Scientist: The target is the bacterial toxin Y4kP: MKIEWLPVAEKNRASQLAYVAERNLWAAIDMGDAIEAAVERLVEHPHIGRLGRREGTRELVVVGTPYVIAYRIESETVVILRLLHGAQRWPRRL

The starting nanobody, numbered sequentially along its chain, is: QVQLVESGGGPVEAGGSLRLSCAASGRTYFIFGMAWFRQAPGKEREFLSVLRLSTGEPSIADSVKGRFTMSRDPAKITVYLQMNGLKPEDTAVYYCAASTTWRSRPSPGPSAYSDWGQGTQVTVSS

Predicted structure:
Amino acid sequence: MKIEWLPVAEKNRASQLAYVAERNLWAAIDMGDAIEAAVERLVEHPHIGRLGRREGTRELVVVGTPYVIAYRIESETVVILRLLHGAQRWPRRL
Amino acid sequence: QVQLVESGGGPVEAGGSLRLSCAASGRTYFIFGMAWFRQAPGKEREFLSVLRLSTGEPSIADSVKGRFTMSRDPAKITVYLQMNGLKPEDTAVYYCAASTTWRSRPSPGPSAYSDWGQGTQVTVSS
């Protein structure tokens, strides 16, 4: 499977990691590694996420972090739609 | 983007040692791995080592295993290449590289790395 990050998902990741990095750079690096490990699991097993709130989407909790990956599967590509903090309100559209 | 700056190169006698440094700046929280390569005149860029930034665990190319080691600084985004038992054949420009994309897992291939330093010259005299 290939991975594609939507621009908004890249922005989500950048904002979350930058926020953490201002307080603890190494914690931000660890969280970035955890996000990449979760994406690797999706490459190997794209259906492991629960069915998402929006039709045609799935959601995977990033282990050891408060983050959730919202994604969809398109043919041979996993499309990362959002990276959200689990306590945040889900956007109306993905 | 990530900027990488190598330092610590220079002339050294055969059998000697050098420690190279590569300091990263910019969006360093996106770095997955950092690597060392070298390029001798007229040759292709050769992989030497890669380090997973989150763990500090290095992998060293067989050609330099036992002589070169790689480490990271515990306080800042800087990696080091310790080179011992240097030979004239080690004369090259040494490059630091960083991977910020997961799909290009740190590996021996230079195409896996998105950001490169300008290089530092190491010259080993007979």
């Amino acid at each position: 499977m290939k991975i594609e990050w939507l621009p908004v998902a890249e922005k989500n990741r950048a904002s979350q990691l930058a926020y953490v990095a201002e307080r603890n750079l190494w914690a931000a690096i660890d969280m970035g590694d955890a996000i990449e490990a979760a994406v690797e699991r999706l490459v190997e097993h794209p259906h492991i996420g629960r069915l998402g709130r929006r039709e045609g989407t799935r959601e995977l909790v990033v282990v050891g972090t408060p983050y959730v990956i919202a994604y969809r599967i398109e043919s041979e590509t996993v499309v990362i739609l959002r990276l959200l903090h689990g306590a945040q309100r889900w956007p109306r559209r993905l | 983007q990530v900027q990488l700056v190598e330092s610590g190169g220079g002339p050294v006698e055969a059998g000697g040692s050098l420690r190279l440094s590569c300091a990263a700046s910019g969006r360093t929280y996106f770095i997955f791995g950092m690597a060392w390569f070298r390029q001798a005149p007229g040759k292709e860029r050769e992989f030497l080592s890669v380090l997973r930034l989150s763990t500090g665990e290095p992998s060293i190319a067989d050609s330099v295993k036992g002589r070169f080691t790689m480490s990271r600084d515990p306080a800042k985004i800087t990696v080091y290449l310790q080179m011992n038992g240097l030979k004239p054949e080690d004369t090259a420009v040494y490059y630091c590289a960083a991977s910020t994309t997961w799909r290009s897992r740190p590996s021996p291939g230079p195409s896996a790395y998105s950001d490169w330093g300008q290089g530092t010259q190491v010259t080993v005299s007979s």

Colleague: All structures and binding effects here are predicted rather than measured.

Scientist: Does the Y29D, F32Y variant weaken or strengthen the binder's association with the target?

Colleague: It is predicted to weaken it. In CDR1, one aromatic ring gives way to an acid and another gains a hydroxyl. Neither design can be placed reliably on the target, so contacts cannot explain the drop. The starting design remains the current lead.

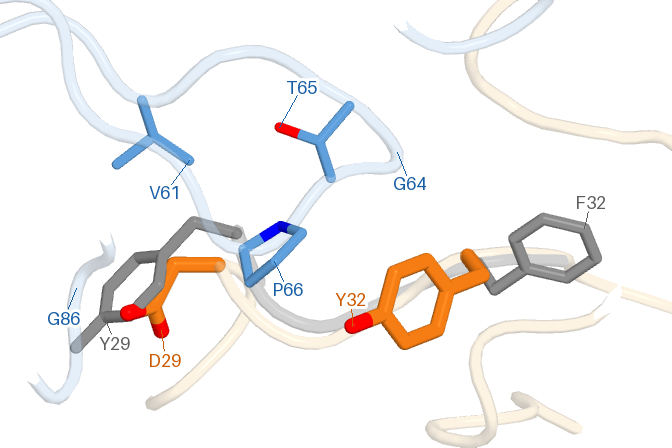
Y29D and F32Y near target V61, T65 and P66, with the old binder laid onto the new pose, old side chains gray, new ones orange and target residues blue. In every panel, a dashed line is a polar contact in that particular model; the description keeps to bonds found in a majority of the models.

Scientist: Suppose Y29M, W102N and R105H were introduced. What would happen to binding?

Colleague: It would probably weaken. The binder gives up large aromatics in CDR1 and CDR3, along with most of a positive charge. The pose remains uncertain, and the current lead stays.

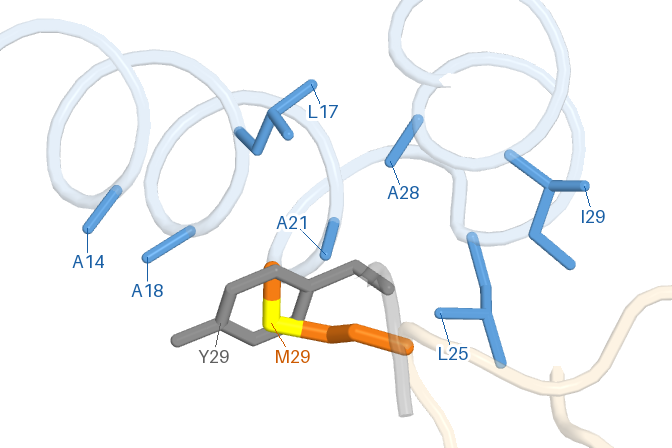
Y29M beside target L17, A18, A21, L25 and A28.

Scientist: Would R52Y with S54H tighten or loosen the grip?

Colleague: Loosen it, by prediction, so both are dropped. CDR2 trades an arginine and a small serine for two rings, but there is no dependable pose to show what they would meet.

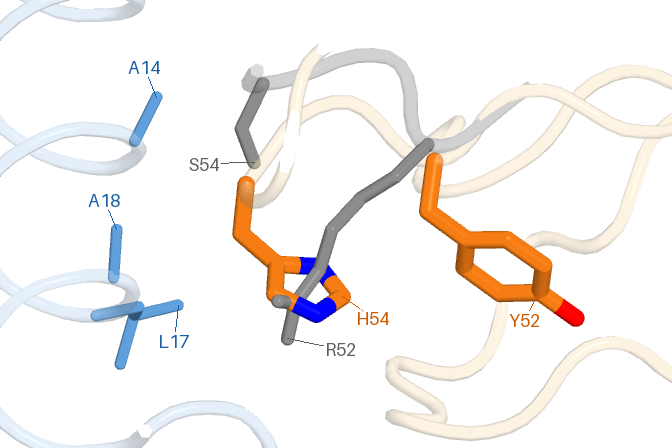
S54H and R52Y near target A14, L17 and A18, with the old binder laid onto the new pose.

Scientist: Should the F32Y, R52Y variant bind worse than the current lead?

Colleague: Yes, it is expected to, and is set aside. Both variants containing R52Y fare worse, though neither isolates it or settles into a trustworthy pose.

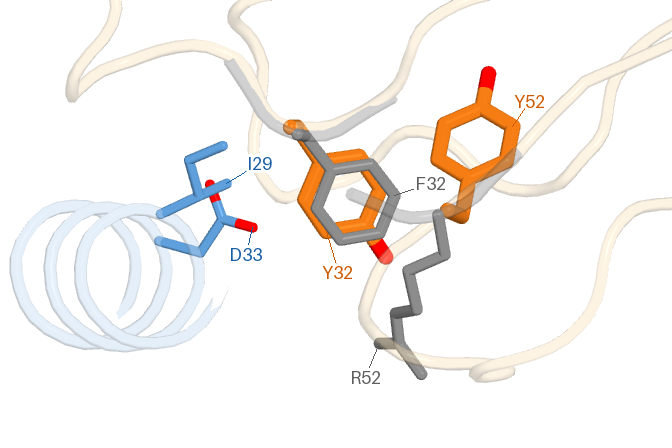
F32Y and R52Y near target I29 and D33, with the old binder laid onto the new pose.

Scientist: Tell me if Y29G, S54D and R103F compromise binding.

Colleague: Yes, predicted binding is compromised. They remove a CDR1 ring, add one to CDR3 and make the binder more negative. With its placement still unresolved, the cause is unclear. The starting design stays.

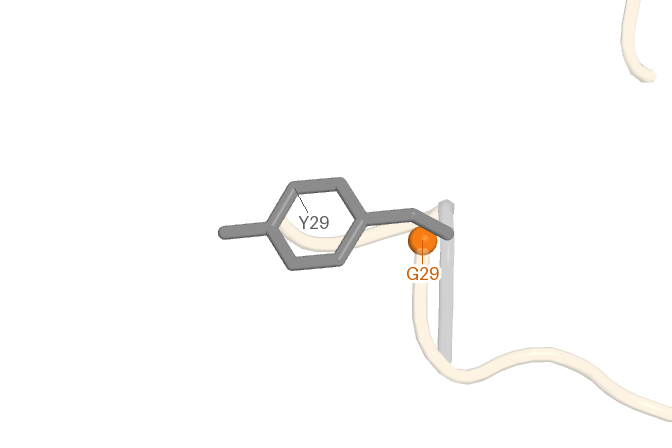
Y29G, with the old binder laid onto the new pose and no target residue close enough to draw.

Scientist: How would you describe the impact of F30L with R103V?

Colleague: Strongly positive, most likely, and this becomes the current lead. A well-defined pose now emerges. Binder L30 in CDR1 rests against target A14 and makes a backbone hydrogen bond to target R13, while V103 in CDR3 has no consistent target contact. Leucine may fit this helix better than phenylalanine, or losing the arginine may help indirectly; the effects cannot be separated.

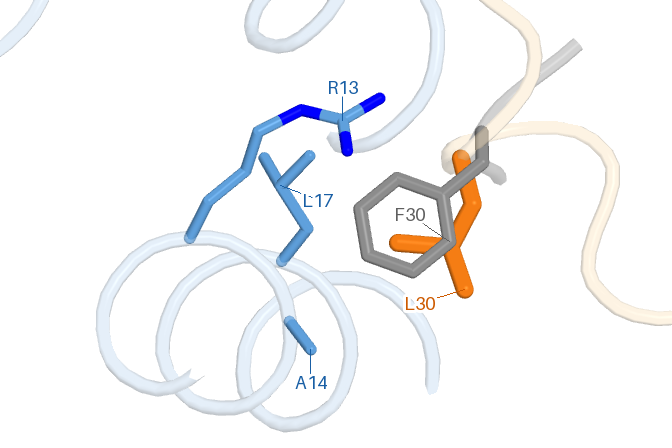
F30L beside target R13, A14 and L17.

Scientist: Does adding T28Q, F32T and S54R weaken or strengthen the association?

Colleague: It strengthens the modelled association, and all three join the current lead. Binder S54 touched target D33 and E36, hydrogen bonding to the latter. R54 touches both, reaches A37 and forms salt bridges with E36 and E40, so its positive charge plausibly suits this acidic helix.

Binder Q28 sits against target L25, where T28 only grazed L25 and I29, and binder L30 gains target L17. Meanwhile, F32T trades packing against target W5, R13 and E36 for faint contact with the last two. The credit belongs to the set.

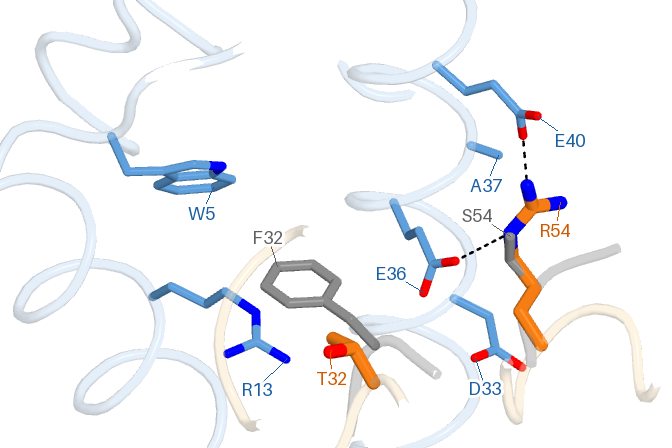
S54R and F32T with target W5, R13, D33, E36, A37 and E40.

Scientist: Suppose we introduce Y29M, L30T and T32N. What happens to binding?

Colleague: It would probably weaken sharply, so the current lead stays. Binder Y29 covers a hydrophobic patch formed by target L17, A18, A21, L25 and A28, with binder L30 alongside on A14 and L17. Losing the ring and making its neighbour smaller and more polar may spoil that cover, though the variant has no reliable pose.

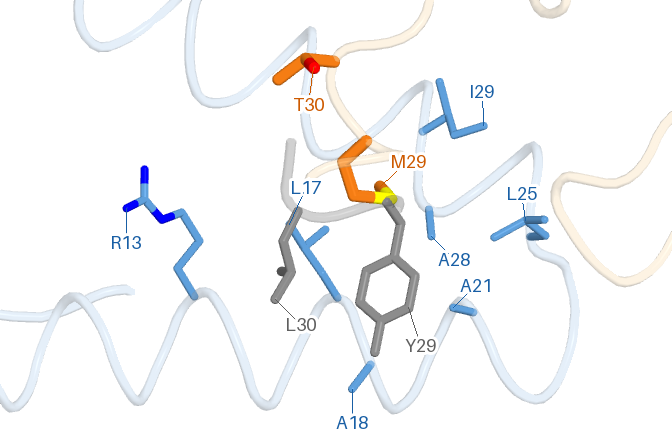
Y29M and L30T near target R13, L17, A18, A21 and L25.

Scientist: Would Q28Y, Y29W and T100K tighten or loosen the grip?

Colleague: Loosen it greatly, the predictions say, and none is kept. In the current lead, binder Q28 and Y29 share target L25, and binder T100 makes a backbone hydrogen bond to target R13. The variant's placement is uncertain. Bulkier rings might crowd the patch, and lysine might repel R13.

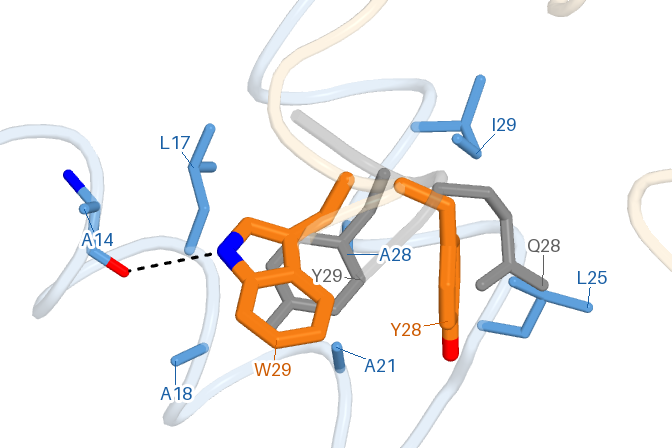
Y29W and Q28Y near target L17, A21, L25 and I29.

Scientist: We are deciding what to keep, so should Y29T, R52S and R54K bind worse than the current lead?

Colleague: Yes, far worse by prediction, so they are left out. Binder R52 and R54 each form salt bridges with target E36 and E40. Serine removes one charge, lysine offers fewer hydrogen bonds than arginine, and threonine has less surface than Y29. Any of these could explain why the pose is no longer well defined.

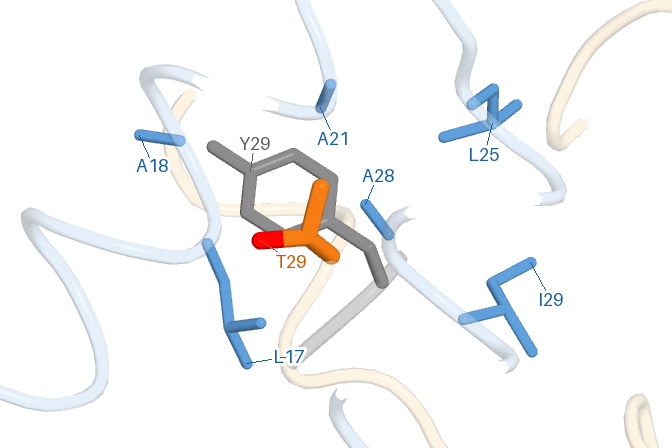
Y29T beside target L17, A18, A21, L25 and A28.

Scientist: Tell me if L30I, R54E and W102F compromise binding.

Colleague: Yes, computed binding is severely compromised, and the current lead holds. No dependable pose remains, but R54E would face target E36 and E40 with a like charge. Phenylalanine may also underfill the site where binder W102 meets target I3, W5, E36, V39 and E40. The effect of altered branching at binder position 30 is unknown.

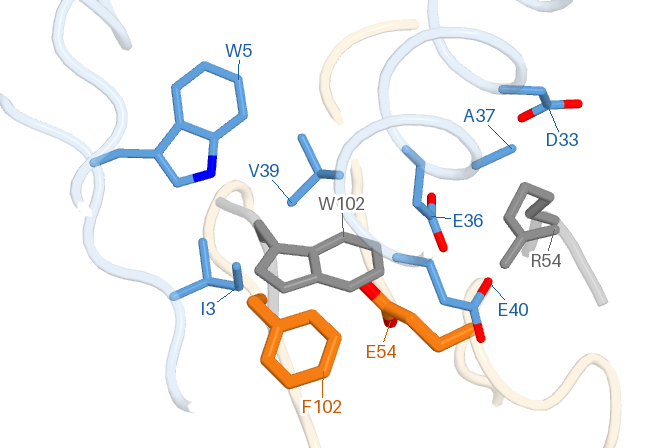
W102F and R54E near target I3, W5, E36 and E40, with the variant laid onto the earlier pose.

Scientist: How would you describe the impact of Y29P with R54S?

Colleague: Very negative, most likely, so neither carries forward. Proline removes the binder's ring from the hydrophobic patch and constrains the backbone, while serine cannot replace the salt bridges to target E36 and E40. These are inferred causes, since the variant cannot be placed with confidence.

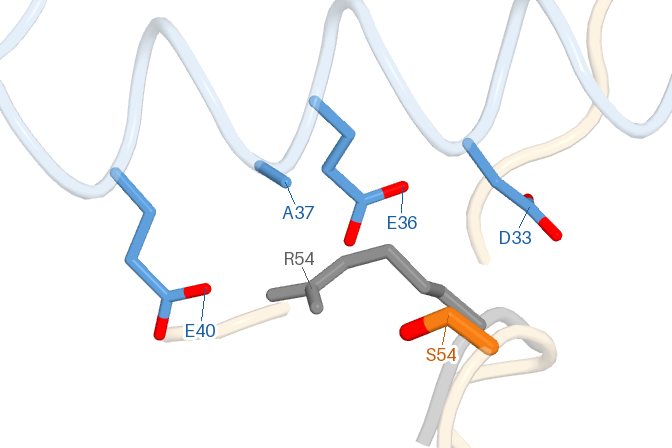
R54S near target D33, E36, A37 and E40, with the variant laid onto the earlier pose.

Scientist: Does the Q28I, W102N variant weaken or strengthen the association?

Colleague: It is predicted to weaken it greatly and is dropped. Binder I28 keeps target L25 and adds I29, but N102 retains only target W5 from the tryptophan's broad footprint. Binder L30 also loses target L17, and binder R54 its salt bridge to E36. The missing tryptophan seems the likelier cause, though it is not isolated.

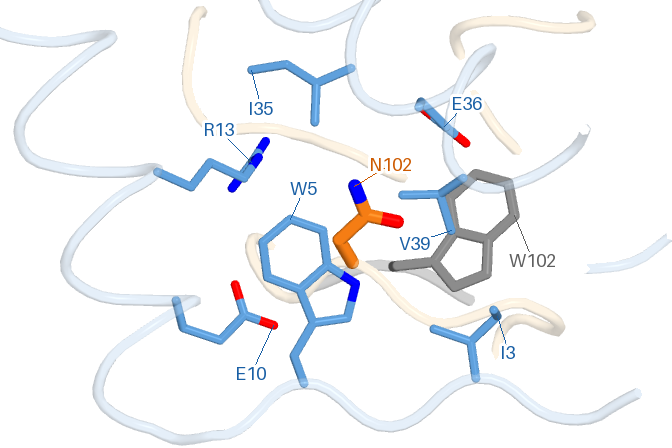
W102N with target I3, W5, E36 and V39.

Scientist: Suppose Y29L, R54S and W102Y were introduced. What then?

Colleague: Binding would probably weaken a great deal, leaving the current lead in place. The pose shifts. Binder L29 reaches only L17 and A21 of the target patch, S54 hydrogen bonds to target D33 in place of the salt bridges, and Y102 lies against target D33, E36 and A37, losing I3 and W5.

Binder Q28 loses target L25, and binder L30 loses A14 and its hydrogen bond to R13. New contacts, including binder R52 with target D33 and binder R72 with target W26, apparently do not compensate.

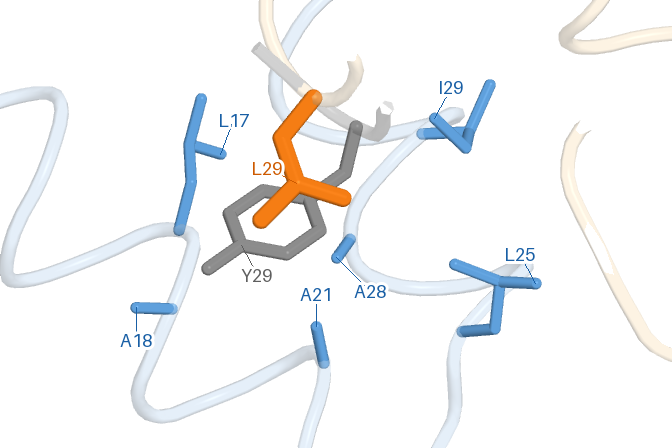
Y29L beside target L17, A18, A21, L25 and A28.

Scientist: Would T32Y with T100E tighten or loosen the grip?

Colleague: Loosen it considerably, as modelled, so neither is kept. Binder Y32 presses against target D33 and E36, where threonine only brushed R13 and E36, and binder E100 replaces a backbone hydrogen bond to R13 with a salt bridge.

But the pose shifts. Although binder R52, R54 and R72 gain target D33, D30 and W26 respectively, Y29 loses target L25 and A28, and R52 its bridge to E40. Attractive local pairings may come at the expense of the overall fit.

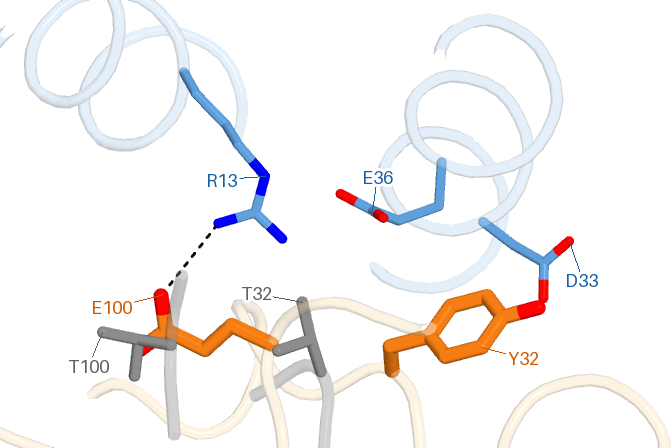
T32Y and T100E with target R13, D33 and E36.

Scientist: Should the Y29A, T32F, R54S variant bind worse than the current lead?

Colleague: Yes, it is expected to bind far worse and is discarded. Its pose is unresolved. Restoring binder F32 apparently cannot offset losing both the Y29 ring from the hydrophobic patch and the R54 charge from the acidic helix.

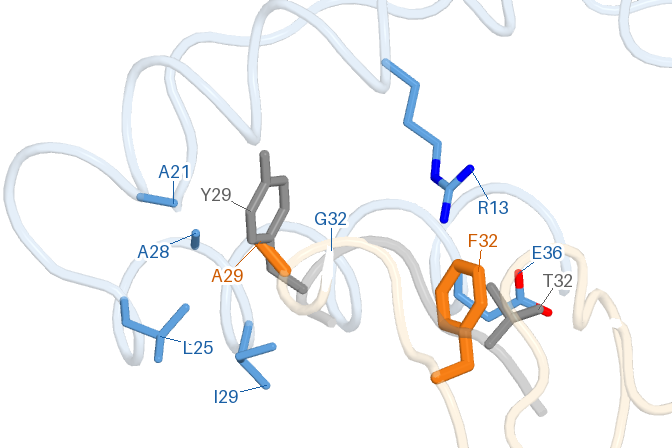
Y29A and T32F near target R13, A21, L25, A28 and E36.

Scientist: Tell me if R52W with R54F compromises binding.

Colleague: Yes, predicted binding suffers heavily, and the current lead stays. Both binder arginines that paired with target E36 and E40 become uncharged rings, and no convincing pose survives. Since only these positions change, the result suggests that bulk cannot substitute for positive charge here.

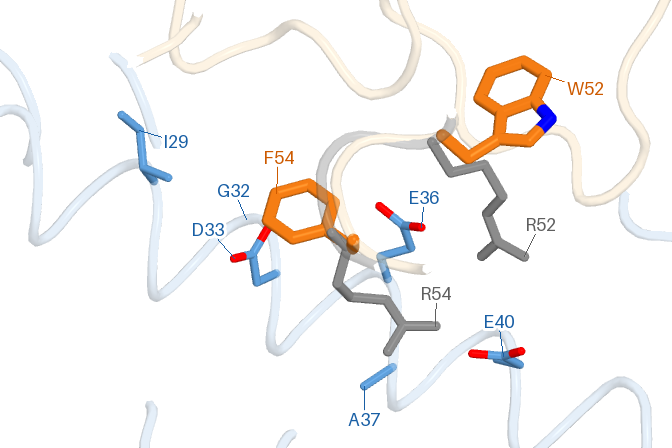
R54F and R52W near target D33, E36, A37 and E40, with the variant laid onto the earlier pose.

Scientist: How would you describe the impact of G33D, S104Y and G109S?

Colleague: Positive, most likely, and all three enter the current lead. Binder S104 had no stable target contact, whereas Y104 lies against target V43 and E44 and hydrogen bonds to E44. A ring with a hydroxyl suits such a mixed surface. Binder positions 33 and 109 make no steady contact before or after, but could contribute indirectly.

Binder T101 gains a hydrogen bond to target E10, W102 a backbone hydrogen bond to target W5, and T32 firmer contact with target E36. Binder R52 loses its bridge to E40, and R54 its packing against E36, while keeping that salt bridge.

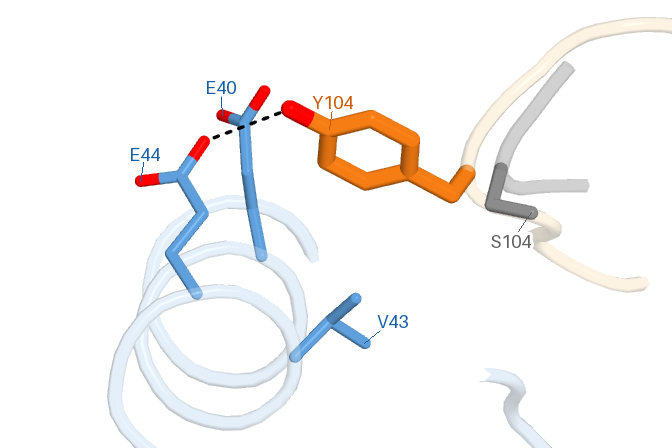
S104Y beside target E40, V43 and E44.

Scientist: Which design is best overall?

Colleague: The one carrying T28Q, F30L, F32T, G33D, S54R, R103V, S104Y and G109S. It has a confidently modelled interface and is predicted to bind far better than the start: QVQLVESGGGPVEAGGSLRLSCAASGRQYLITDMAWFRQAPGKEREFLSVLRLRTGEPSIADSVKGRFTMSRDPAKITVYLQMNGLKPEDTAVYYCAASTTWVYRPSPSPSAYSDWGQGTQVTVSS

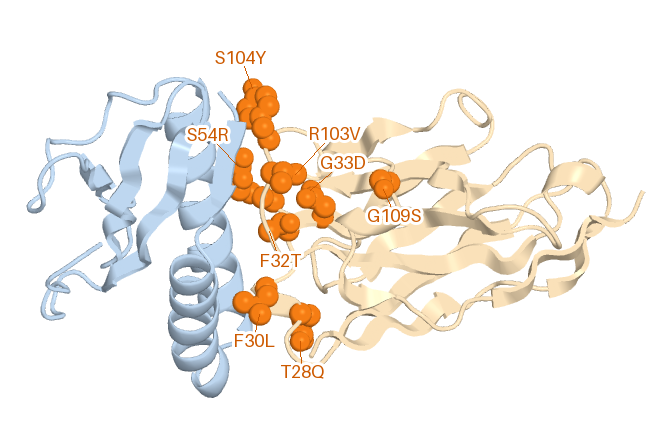
The whole final complex, with the target pale blue, the binder pale orange and side chains that differ from the start as orange spheres.

Scientist: So what does this target want from a binder?

Colleague: The predictions favor hydrophobic cover from CDR1, with tyrosine at 29 over target L17, A18, A21, L25 and A28, and leucine at 30 on A14 and L17. Binder Q28 and framework I77 add contacts with target L25 and I29 respectively. In CDR2, they favor arginines at 52 and 54, facing the target's acidic helix around E36 and E40.

In CDR3, they favor tryptophan at 102, spanning the target's I3 and W5 strand and that helix, and tyrosine at 104 against target V43 and E44. Binder T100 and T101 supply hydrogen bonds to target R13 and E10.

They argue against replacing binder Y29 or W102, removing or reversing the CDR2 charges, or pairing a ring at 32 with an acid at 100. Because every round combines mutations, these preferences for individual positions remain inferences.